# Editing a nanobody against a putative pterin-4-alpha-carbinolamine dehydratase

Target, a putative bacterial pterin-4-alpha-carbinolamine dehydratase: MSNLKDEKCVPCMGGIPPLSLAAIRTYQPEAPDWELLEEDGIQKIRRNFAFDKYPLALAFVQQVGMLAEDEGHHPVMVVEWGRVTVTWWTHKIKGLHRNDFIMAAKSDDLYQALVAN

Starting nanobody (both chains are numbered sequentially): QVQLVESGGGLVQAGGSLRLSCAASGFTLATDNNYWYRQAPGKEREWVAAINSETGRTRYADSVKGRFTISRDNAKNTVYLQMNSLKPEDTAVYYCNVREVNEDYKFENYWGQGTQVTVSA

Predicted starting complex, target first:
């Protein structure tokens, strides 16, 4: 068994159901600081990332954006002074996919590496 | 009523060990994921460790990996954090967390009051 952060996203085919509550519970510890929510019937995961400098927040957004492009799976990001909010879900299935937890775990690693400097 | 009570904190020299306990009452720990968090003075609370209720798999923050071990004793309804090779940077209040995934697609978080760990140089 491998950590989700070390996996690659897989292409998501439409027509499959979003993750069950049991599956979400199983993946949750891989992304422990991510909130679970539902907006307009769509399950999503979201985390606020704190920054004390705006240029560092912008660098984080660029790094997550490059990760998203490399993996072929893209988030919504909102950047503000002191905070970046990242939201993952899979549009094709209108909910959560295992890929969303992979990307959340990778986003956490990018943040930790960036703020450790 | 759900209660989580942490214990086992204290003062220890760098390089030493402590074992934290989190005893649950009013519900069964085995049905939900269990977490340890910590908060140093003037800092945000940070995640430390997790144990998956279904698989028993454990996860650790990079800062504690290899030094800390989370475990659970279902018979005692208690989760533990074994902390070895302690560093002054580990000084914090440690919190036990139980996180339920409910039918409304929300996480319900239950927290203990915390136990102080102080690591002297």
């Amino acid at each position: 068994m491998s950590n989700l952060k070390d996996e690659k996203c897989v292409p998501c085919m439409g027509g499959i159901p979003p993750l069950s509550l049991a599956a979400i519970r199983t993946y949750q510890p891989e992304a422990p600081d991510w909130e679970l929510l539902e907006e307009d019937g769509i399950q999503k995961i979201r985390r606020n990332f704190a920054f004390d400098k705006y240029p560092l927040a912008l660098a984080f957004v660029q790094q997550v954006g490059m990760l998203a492009e490399d993996e072929g799976h893209h988030p919504v990001m909102v950047v503000e002074w002191g905070r970046v909010t990242v939201t993952w879900w899979t549009h094709k299935i209108k909910g959560l996919h295992r890929n969303d937890f992979i990307m959340a775990a990778k986003s956490d690693d990018l943040y930790q590496a960036l703020v450790a400097n | 009523q759900v209660q989580l009570v942490e214990s086992g904190g204290g003062l220890v020299q760098a390089g030493g060990s402590l074992r934290l306990s989190c005893a649950a009452s009013g519900f069964t720990l085995a049905t939900d994921n269990n977490y340890w968090y910590r908060q140093a003075p003037g800092k945000e609370r940070e995640w430390v460790a997790a144990i998956n209720s279904e698989t028993g798999r454990t996860r650790y923050a990079d800062s504690v990996k290899g030094r800390f071990t989370i475990s659970r004793d279902n018979a005692k309804n208690t989760v533990y954090l074994q902390m070895n090779s302690l560093k002054p940077e580990d000084t914090a209040v440690y919190y036990c967390n139980v996180r339920e995934v409910n039918e409304d697609y929300k996480f319900e978080n239950y927290w203990g009051q915390g136990t102080q760990v102080t690591v002297s140089a």

All structures and binding effects described here are computed, and only experiments could confirm them.

## Trial 1: N33F + R57N + K106I

The binder's N33, in CDR1, hydrogen-bonds to target Q28 and the R25 backbone and rests against P29. Binder R57 lies on target M1, and binder K106 grazes target L36. What follows from N33F + R57N + K106I?

Prediction: The combination is severely damaging, and the model cannot place the binder reliably. Phenylalanine cannot make asparagine's side-chain hydrogen bonds, which may contribute, though any of the edits could be responsible.

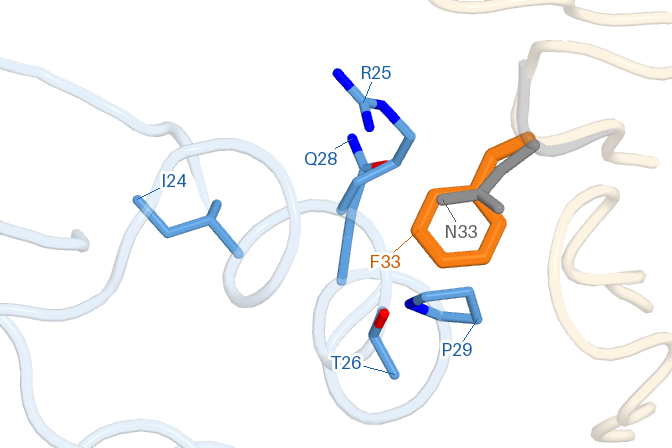
N33F laid onto the earlier pose near target R25, Q28 and P29, with the old side chain gray, the new one orange and target residues blue. These views use one predicted model apiece and draw its polar contacts as dashes; the text follows the consensus of the predictions, so the two can differ.

## Trial 2: V101L

In CDR3, binder V101 rests against target R25. What does the extra carbon of V101L do?

Prediction: The modelled interface deteriorates sharply, leaving the binding position uncertain. The contacts offer no explanation, though leucine may fit poorly among its present neighbours.

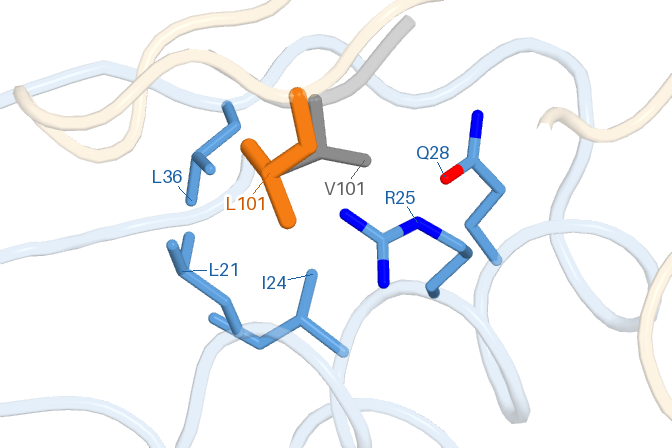
V101L near target I24, R25 and L36.

## Trial 3: R99K + V101L + F107T

Binder R99 lies against target Q28 and hydrogen-bonds to the P32 backbone. Binder V101 meets target R25, while binder F107 covers target I24, Q28, E35 and L36. How does R99K + V101L + F107T fare?

Prediction: Affinity rises, and this becomes the current lead. K99 keeps arginine's contacts, and L101 reaches target I24, R25, Q28 and L36. T107 pairs backbones with target L36 and also hydrogen-bonds to that backbone, presumably through its hydroxyl. Binder Y105 gains a backbone bond with target L37, while binder E54 loses its bond to target T26.

Removing the ring at 107 may make room for leucine and let CDR3 settle along the target's strand, but the individual contributions are unresolved.

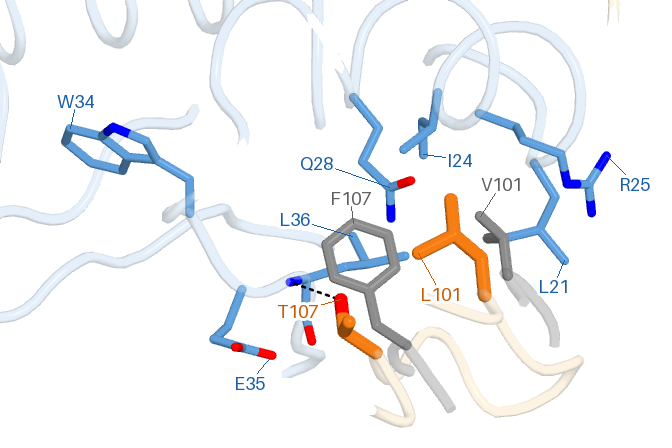
F107T and V101L near target I24, Q28, E35 and L36.

## Trial 4: Y35P + S53G + Y105H

Binder Y35 hydrogen-bonds to target Q28 and lies over P29 and P32, and binder S53 brushes target R25. Binder Y105 contacts target L21, L36, Q43 and the L37 backbone. What is the effect of Y35P + S53G + Y105H?

Prediction: Affinity falls steeply, and no dependable arrangement emerges. Proline removes a hydroxyl and could distort the binder's backbone, while histidine offers the target's leucines less nonpolar surface. Either might matter.

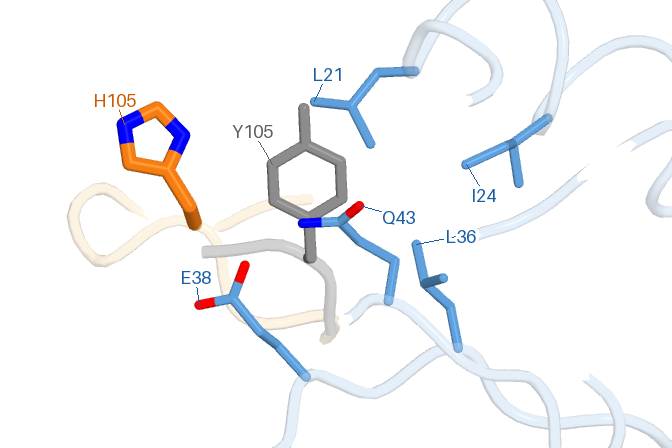
Y105H laid onto the earlier pose near target L21, L36 and Q43.

## Trial 5: N52F + S53E + R59N

In the binder's CDR2, N52 hydrogen-bonds to the target's T26 backbone and touches P29, while S53 skims target R25. Binder R59 hydrogen-bonds to target N3 and forms a salt bridge with E30. Where does N52F + S53E + R59N lead?

Prediction: These edits are highly damaging, and the complex cannot be modelled with confidence. Losing both a hydrogen-bonding amide at 52 and a positive charge at 59 is a plausible cause.

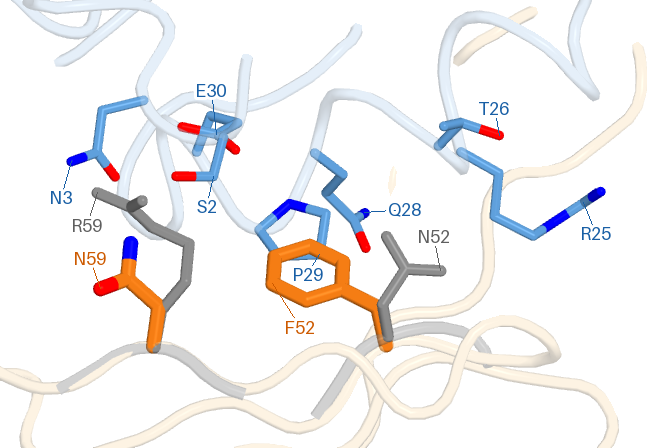
N52F and R59N laid onto the earlier pose near target N3, T26 and E30.

## Trial 6: T107W

Binder T107 sits against target E35 and hydrogen-bonds with the L36 backbone. How does the interface respond to the large ring of T107W?

Prediction: It deteriorates greatly, with no trustworthy placement of the binder. Tryptophan lacks the hydroxyl and probably crowds the close approach between backbones.

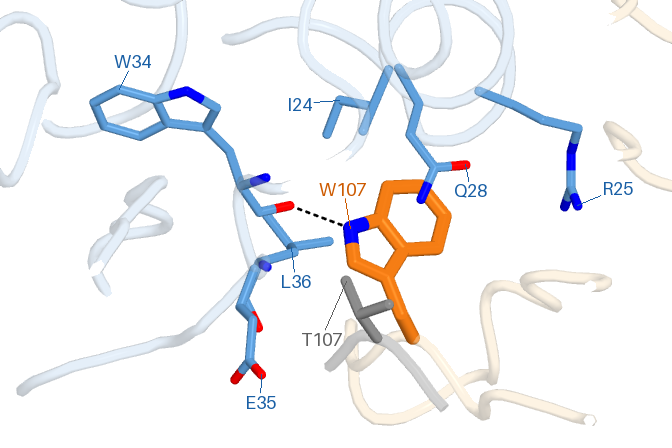
T107W near target Q28, E35 and L36.

## Trial 7: R59G

Binder R59 reaches target N3 and pairs its charge with E30. What happens when R59G removes the side chain?

Prediction: Affinity drops substantially. G59 holds no lasting contact with the target. This single edit suggests that arginine is an important anchor, although glycine may also loosen the binder's backbone.

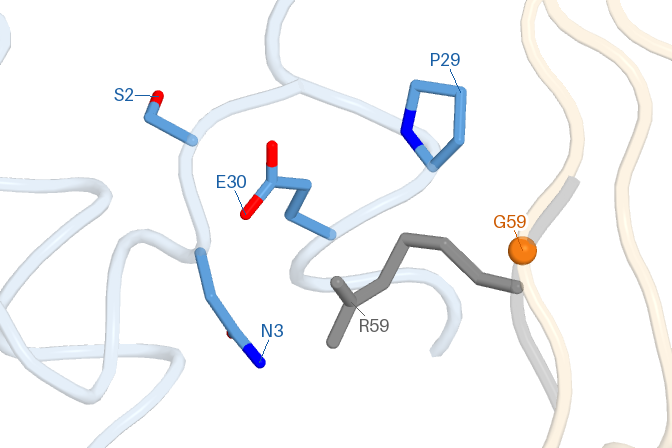
R59G near target N3 and E30.

## Trial 8: N102T

Binder N102, in CDR3, makes only glancing contact with target L21. Does N102T make a difference?

Prediction: The edit is advantageous and joins the current lead. T102 remains just as peripheral, but binder Y105 now lies against target E38 and gives up its backbone bond with L37. Branched threonine may shift the loop's preferred shape, as direct contacts do not explain the gain.

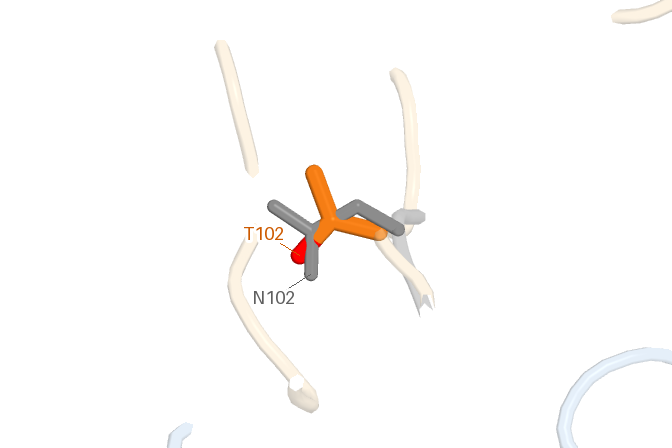
N102T, with no target residue close enough to be drawn.

## Trial 9: L101R

Binder L101 nestles among target I24, R25 and L36. What comes of introducing a positive charge with L101R?

Prediction: The modelled interface deteriorates severely, and the binder's orientation becomes unclear. Arginine probably suits this largely nonpolar patch poorly, and target R25 could repel it.

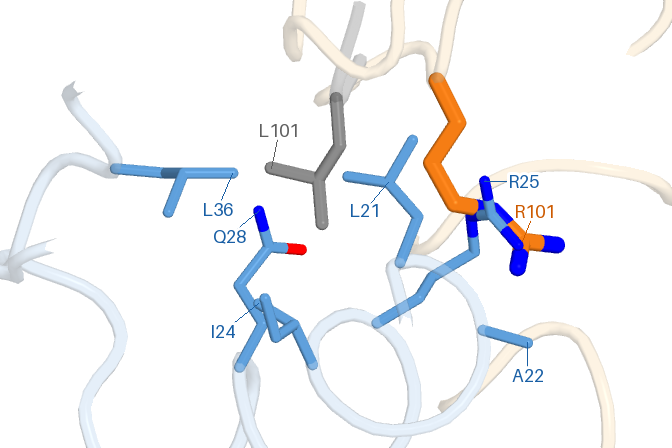
L101R laid onto the earlier pose near target I24, R25 and L36.

## Trial 10: K99R + K106R + T107Y

Binder K99 contacts target Q28 and the P32 backbone. Binder K106 grazes target L36, and binder T107 bonds to that residue's backbone. How does K99R + K106R + T107Y compare?

Prediction: Affinity falls markedly. Both arginines keep the lysines' contacts. Y107 lies against target Q28, E35 and L36 without threonine's hydrogen bonds, and binder L101 and Y105 both lose touch with target L36. The ring may displace its neighbours, consistent with T107W.

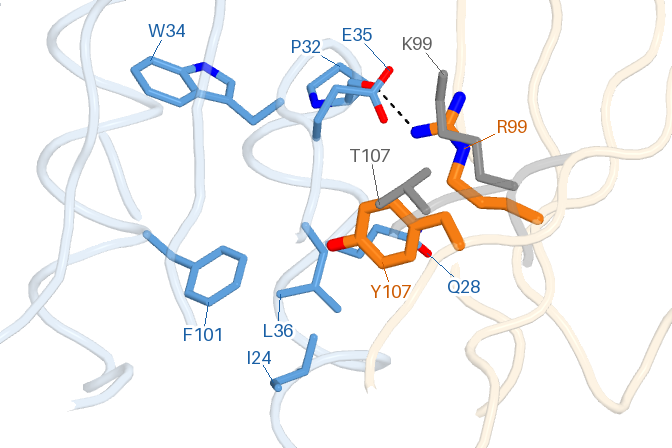
T107Y and K99R near target Q28, P32, E35 and L36.

## Trial 11: S53P + E54D + K99R

Binder S53 brushes target R25, and binder E54 forms a salt bridge with it. Binder K99 meets target Q28 and P32. What does S53P + E54D + K99R bring?

Prediction: The set is strongly damaging. Neither P53 nor D54 stays in contact, and R99 keeps only its bond to the target's P32 backbone. Binder D32 picks up a salt bridge with target R25, but binder Y35 loses target Q28 and P29. A reshaped CDR2 or the bulkier arginine might disturb this neighbourhood.

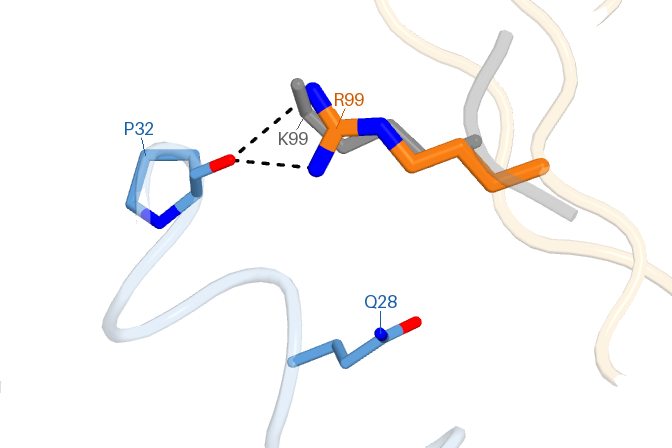
K99R near target Q28 and P32.

## Trial 12: K106R

Binder K106 sits at the interface's edge, just reaching target L36. What does K106R do by itself?

Prediction: The edit is tolerated, with essentially unchanged affinity, and the current lead keeps lysine. Arginine retains the charge and the faint contact, which suggests that the other edits drove the loss in trial 10.

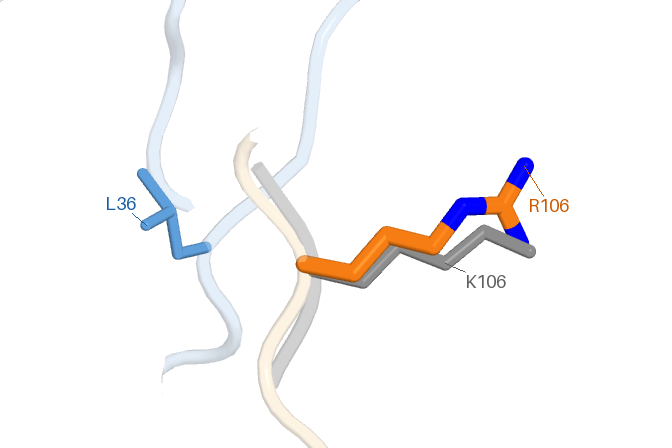
K106R beside target L36.

## Trial 13: K106L

K106L gives the same binder position, at the fringe of target L36, a nonpolar side chain. What is the result?

Prediction: Affinity falls, even though L106 gains contact with target L37. Since arginine is tolerated, positive charge may be useful near the target's acidic E35 and E38, although no salt bridge shows this directly.

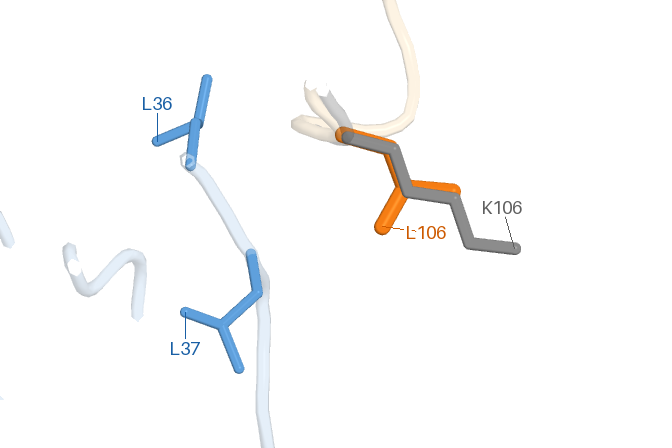
K106L beside target L36 and L37.

## Trial 14: Y35L + R59K + D104N

Binder Y35 engages target Q28, P29 and P32, binder R59 engages target N3, P29 and E30, and binder D104 skims target E38. How does Y35L + R59K + D104N turn out?

Prediction: The modelled interface deteriorates. L35 retains only target P32. K59 preserves the hydrogen bond and salt bridge but loses target P29, and N104 stays marginal. Losing tyrosine's ring and its bond to target Q28 is a likely cost, though not an isolated one.

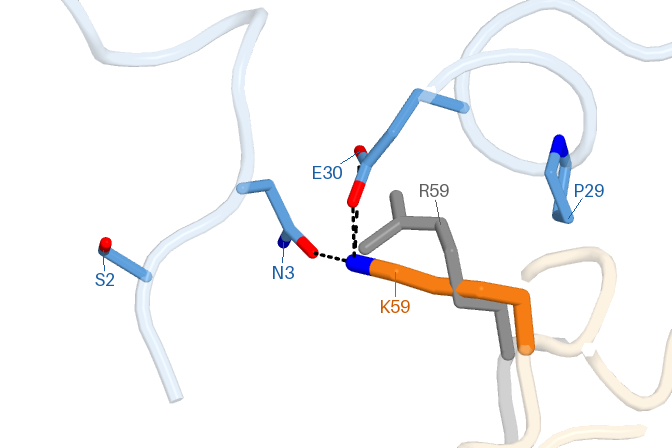
R59K near target N3, P29 and E30.

## Trial 15: N33K + N52Q + L101V

Binder N33 and N52 hydrogen-bond to the target's backbone at R25 and T26 respectively, and binder L101 contacts target I24, R25 and L36. What should we expect from N33K + N52Q + L101V?

Prediction: The edits are very damaging, leaving no credible model of the complex. Longer side chains may overshoot the backbone bonds, and valine may underfill the space beside T107.

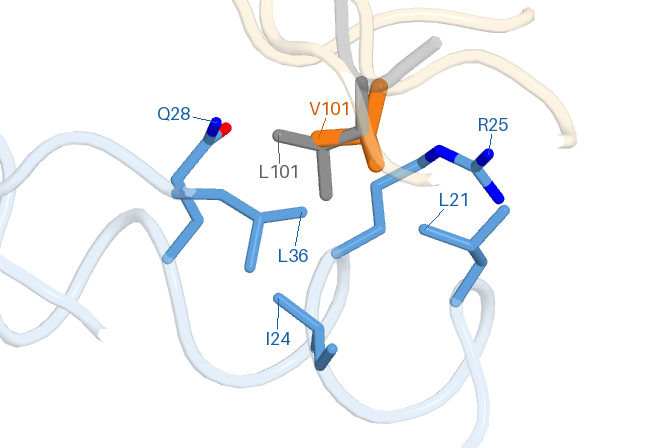
L101V laid onto the earlier pose near target I24, R25 and L36.

## Trial 16: L101E

Binder L101 touches the positively charged target R25 as well as I24 and L36. How does the negative charge of L101E fit?

Prediction: Affinity falls sharply. E101 contacts target R25, Q28 and L36, and its backbone hydrogen-bonds to R25, but no salt bridge forms. It misses target I24, and binder N33 and Y35 lose their bonds to target Q28. Together with L101R, this suggests that the site disfavors either charge.

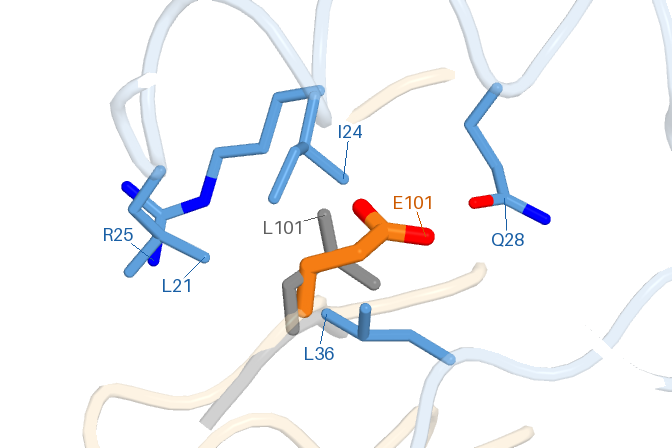
L101E near target I24, R25, Q28 and L36.

## Trial 17: D32E + R59E + Y105F

Binder D32 grazes target R25, and binder R59 bonds with target N3 and E30. Binder Y105 lies against target L21, L36, E38 and Q43. What is the net effect of D32E + R59E + Y105F?

Prediction: The combination is damaging. E32 gains a salt bridge with target R25, and F105 trades target E38 for I24. E59 loses arginine's bonds and puts a negative charge beside target E30, which probably outweighs any gains.

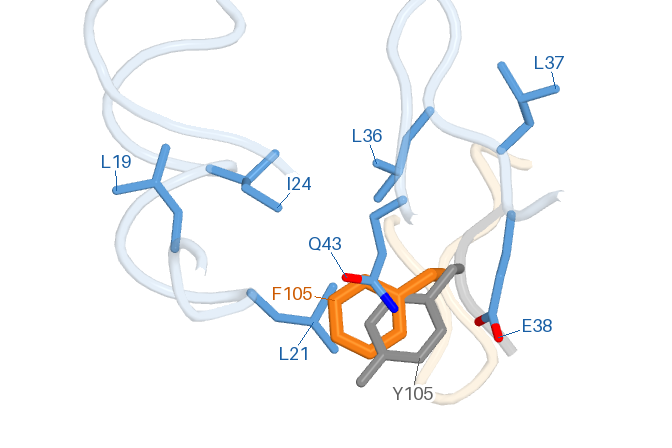
Y105F near target L21, I24, L36 and E38.

## Trial 18: L101T + Y105F + T107F

The binder's L101, Y105 and T107 all meet target L36, with L101 also reaching target I24 and R25. What does L101T + Y105F + T107F do to this cluster?

Prediction: The modelled interface deteriorates greatly. T101 touches only target L21, and F105 adds target I24. F107 spreads over target I24, Q28, W34, E35 and L36 but lacks the backbone bonds. Broader aromatic contact apparently cannot replace the leucine and threonine pairing.

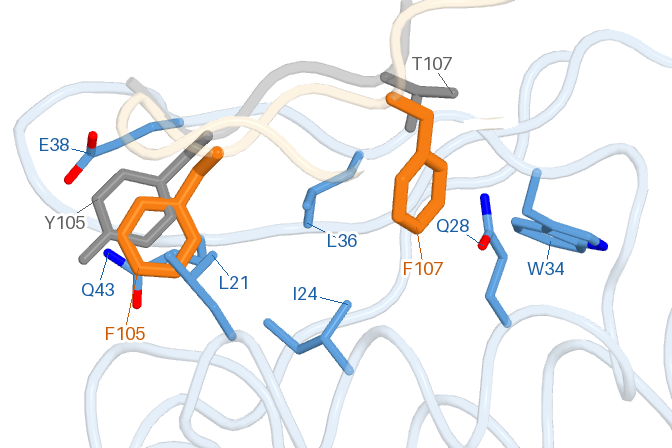
Y105F and T107F near target I24, W34 and L36.

## Trial 19: Y105D

The ring of binder Y105 spans target L21, L36, E38 and Q43. How does the short, acidic side chain of Y105D fare?

Prediction: Affinity falls a long way. D105 hydrogen-bonds to target Q43 and pairs backbones with E38, but it loses L21 and brings a like charge close to E38. Repulsion and lost nonpolar contact probably outweigh the new bonds.

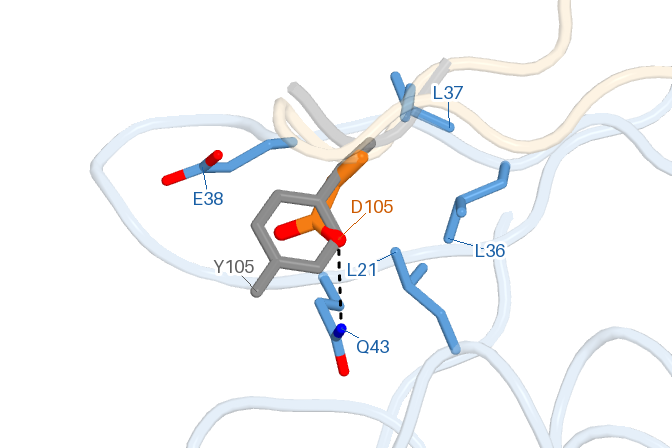
Y105D near target L21, E38 and Q43.

## The overall best design

The current lead from trial 8 is the best design. It carries R99K + V101L + N102T + F107T, all in CDR3, and has a confidently modelled interface that is predicted to be much better than the starting one.

Final sequence: QVQLVESGGGLVQAGGSLRLSCAASGFTLATDNNYWYRQAPGKEREWVAAINSETGRTRYADSVKGRFTISRDNAKNTVYLQMNSLKPEDTAVYYCNVKELTEDYKTENYWGQGTQVTVSA

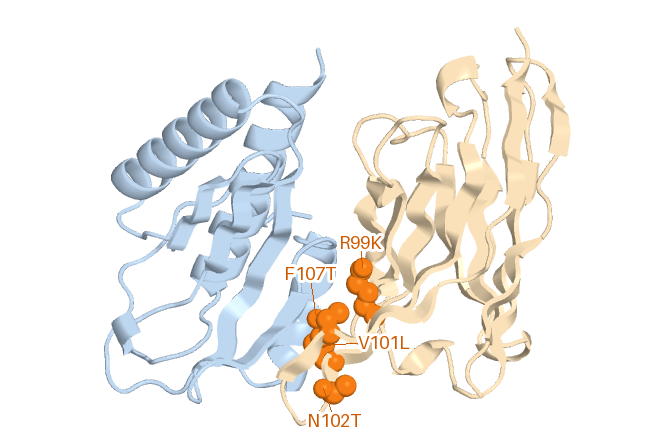
The final complex, with the target pale blue, the binder pale orange and the changed side chains as orange spheres.

## What the target wants from a binder

Around target L21, I24 and L36, the predictions favor leucine at binder 101 together with a small threonine at 107 that bonds to the target's strand. Leucine alone is damaging in the starting design, so the edits appear to depend on one another. Tyrosine suits binder 105, threonine is preferred to asparagine at 102, and lysine or arginine suits 106.

Along target R25 to D33, the favored design keeps the short amides of binder N33 and N52, the ring and hydroxyl of Y35, and lysine at 99, although these were changed only in combinations. Binder E54 pairs with target R25, and the untested framework residues Y37 and W47 meet target P32. Target E30 favors positive partners, supplied by binder R59 and R57.

The predictions argue against charge at binder 101, large rings at 107, leucine at 106, removing the side chain at 59, and acids facing target E30 or E38.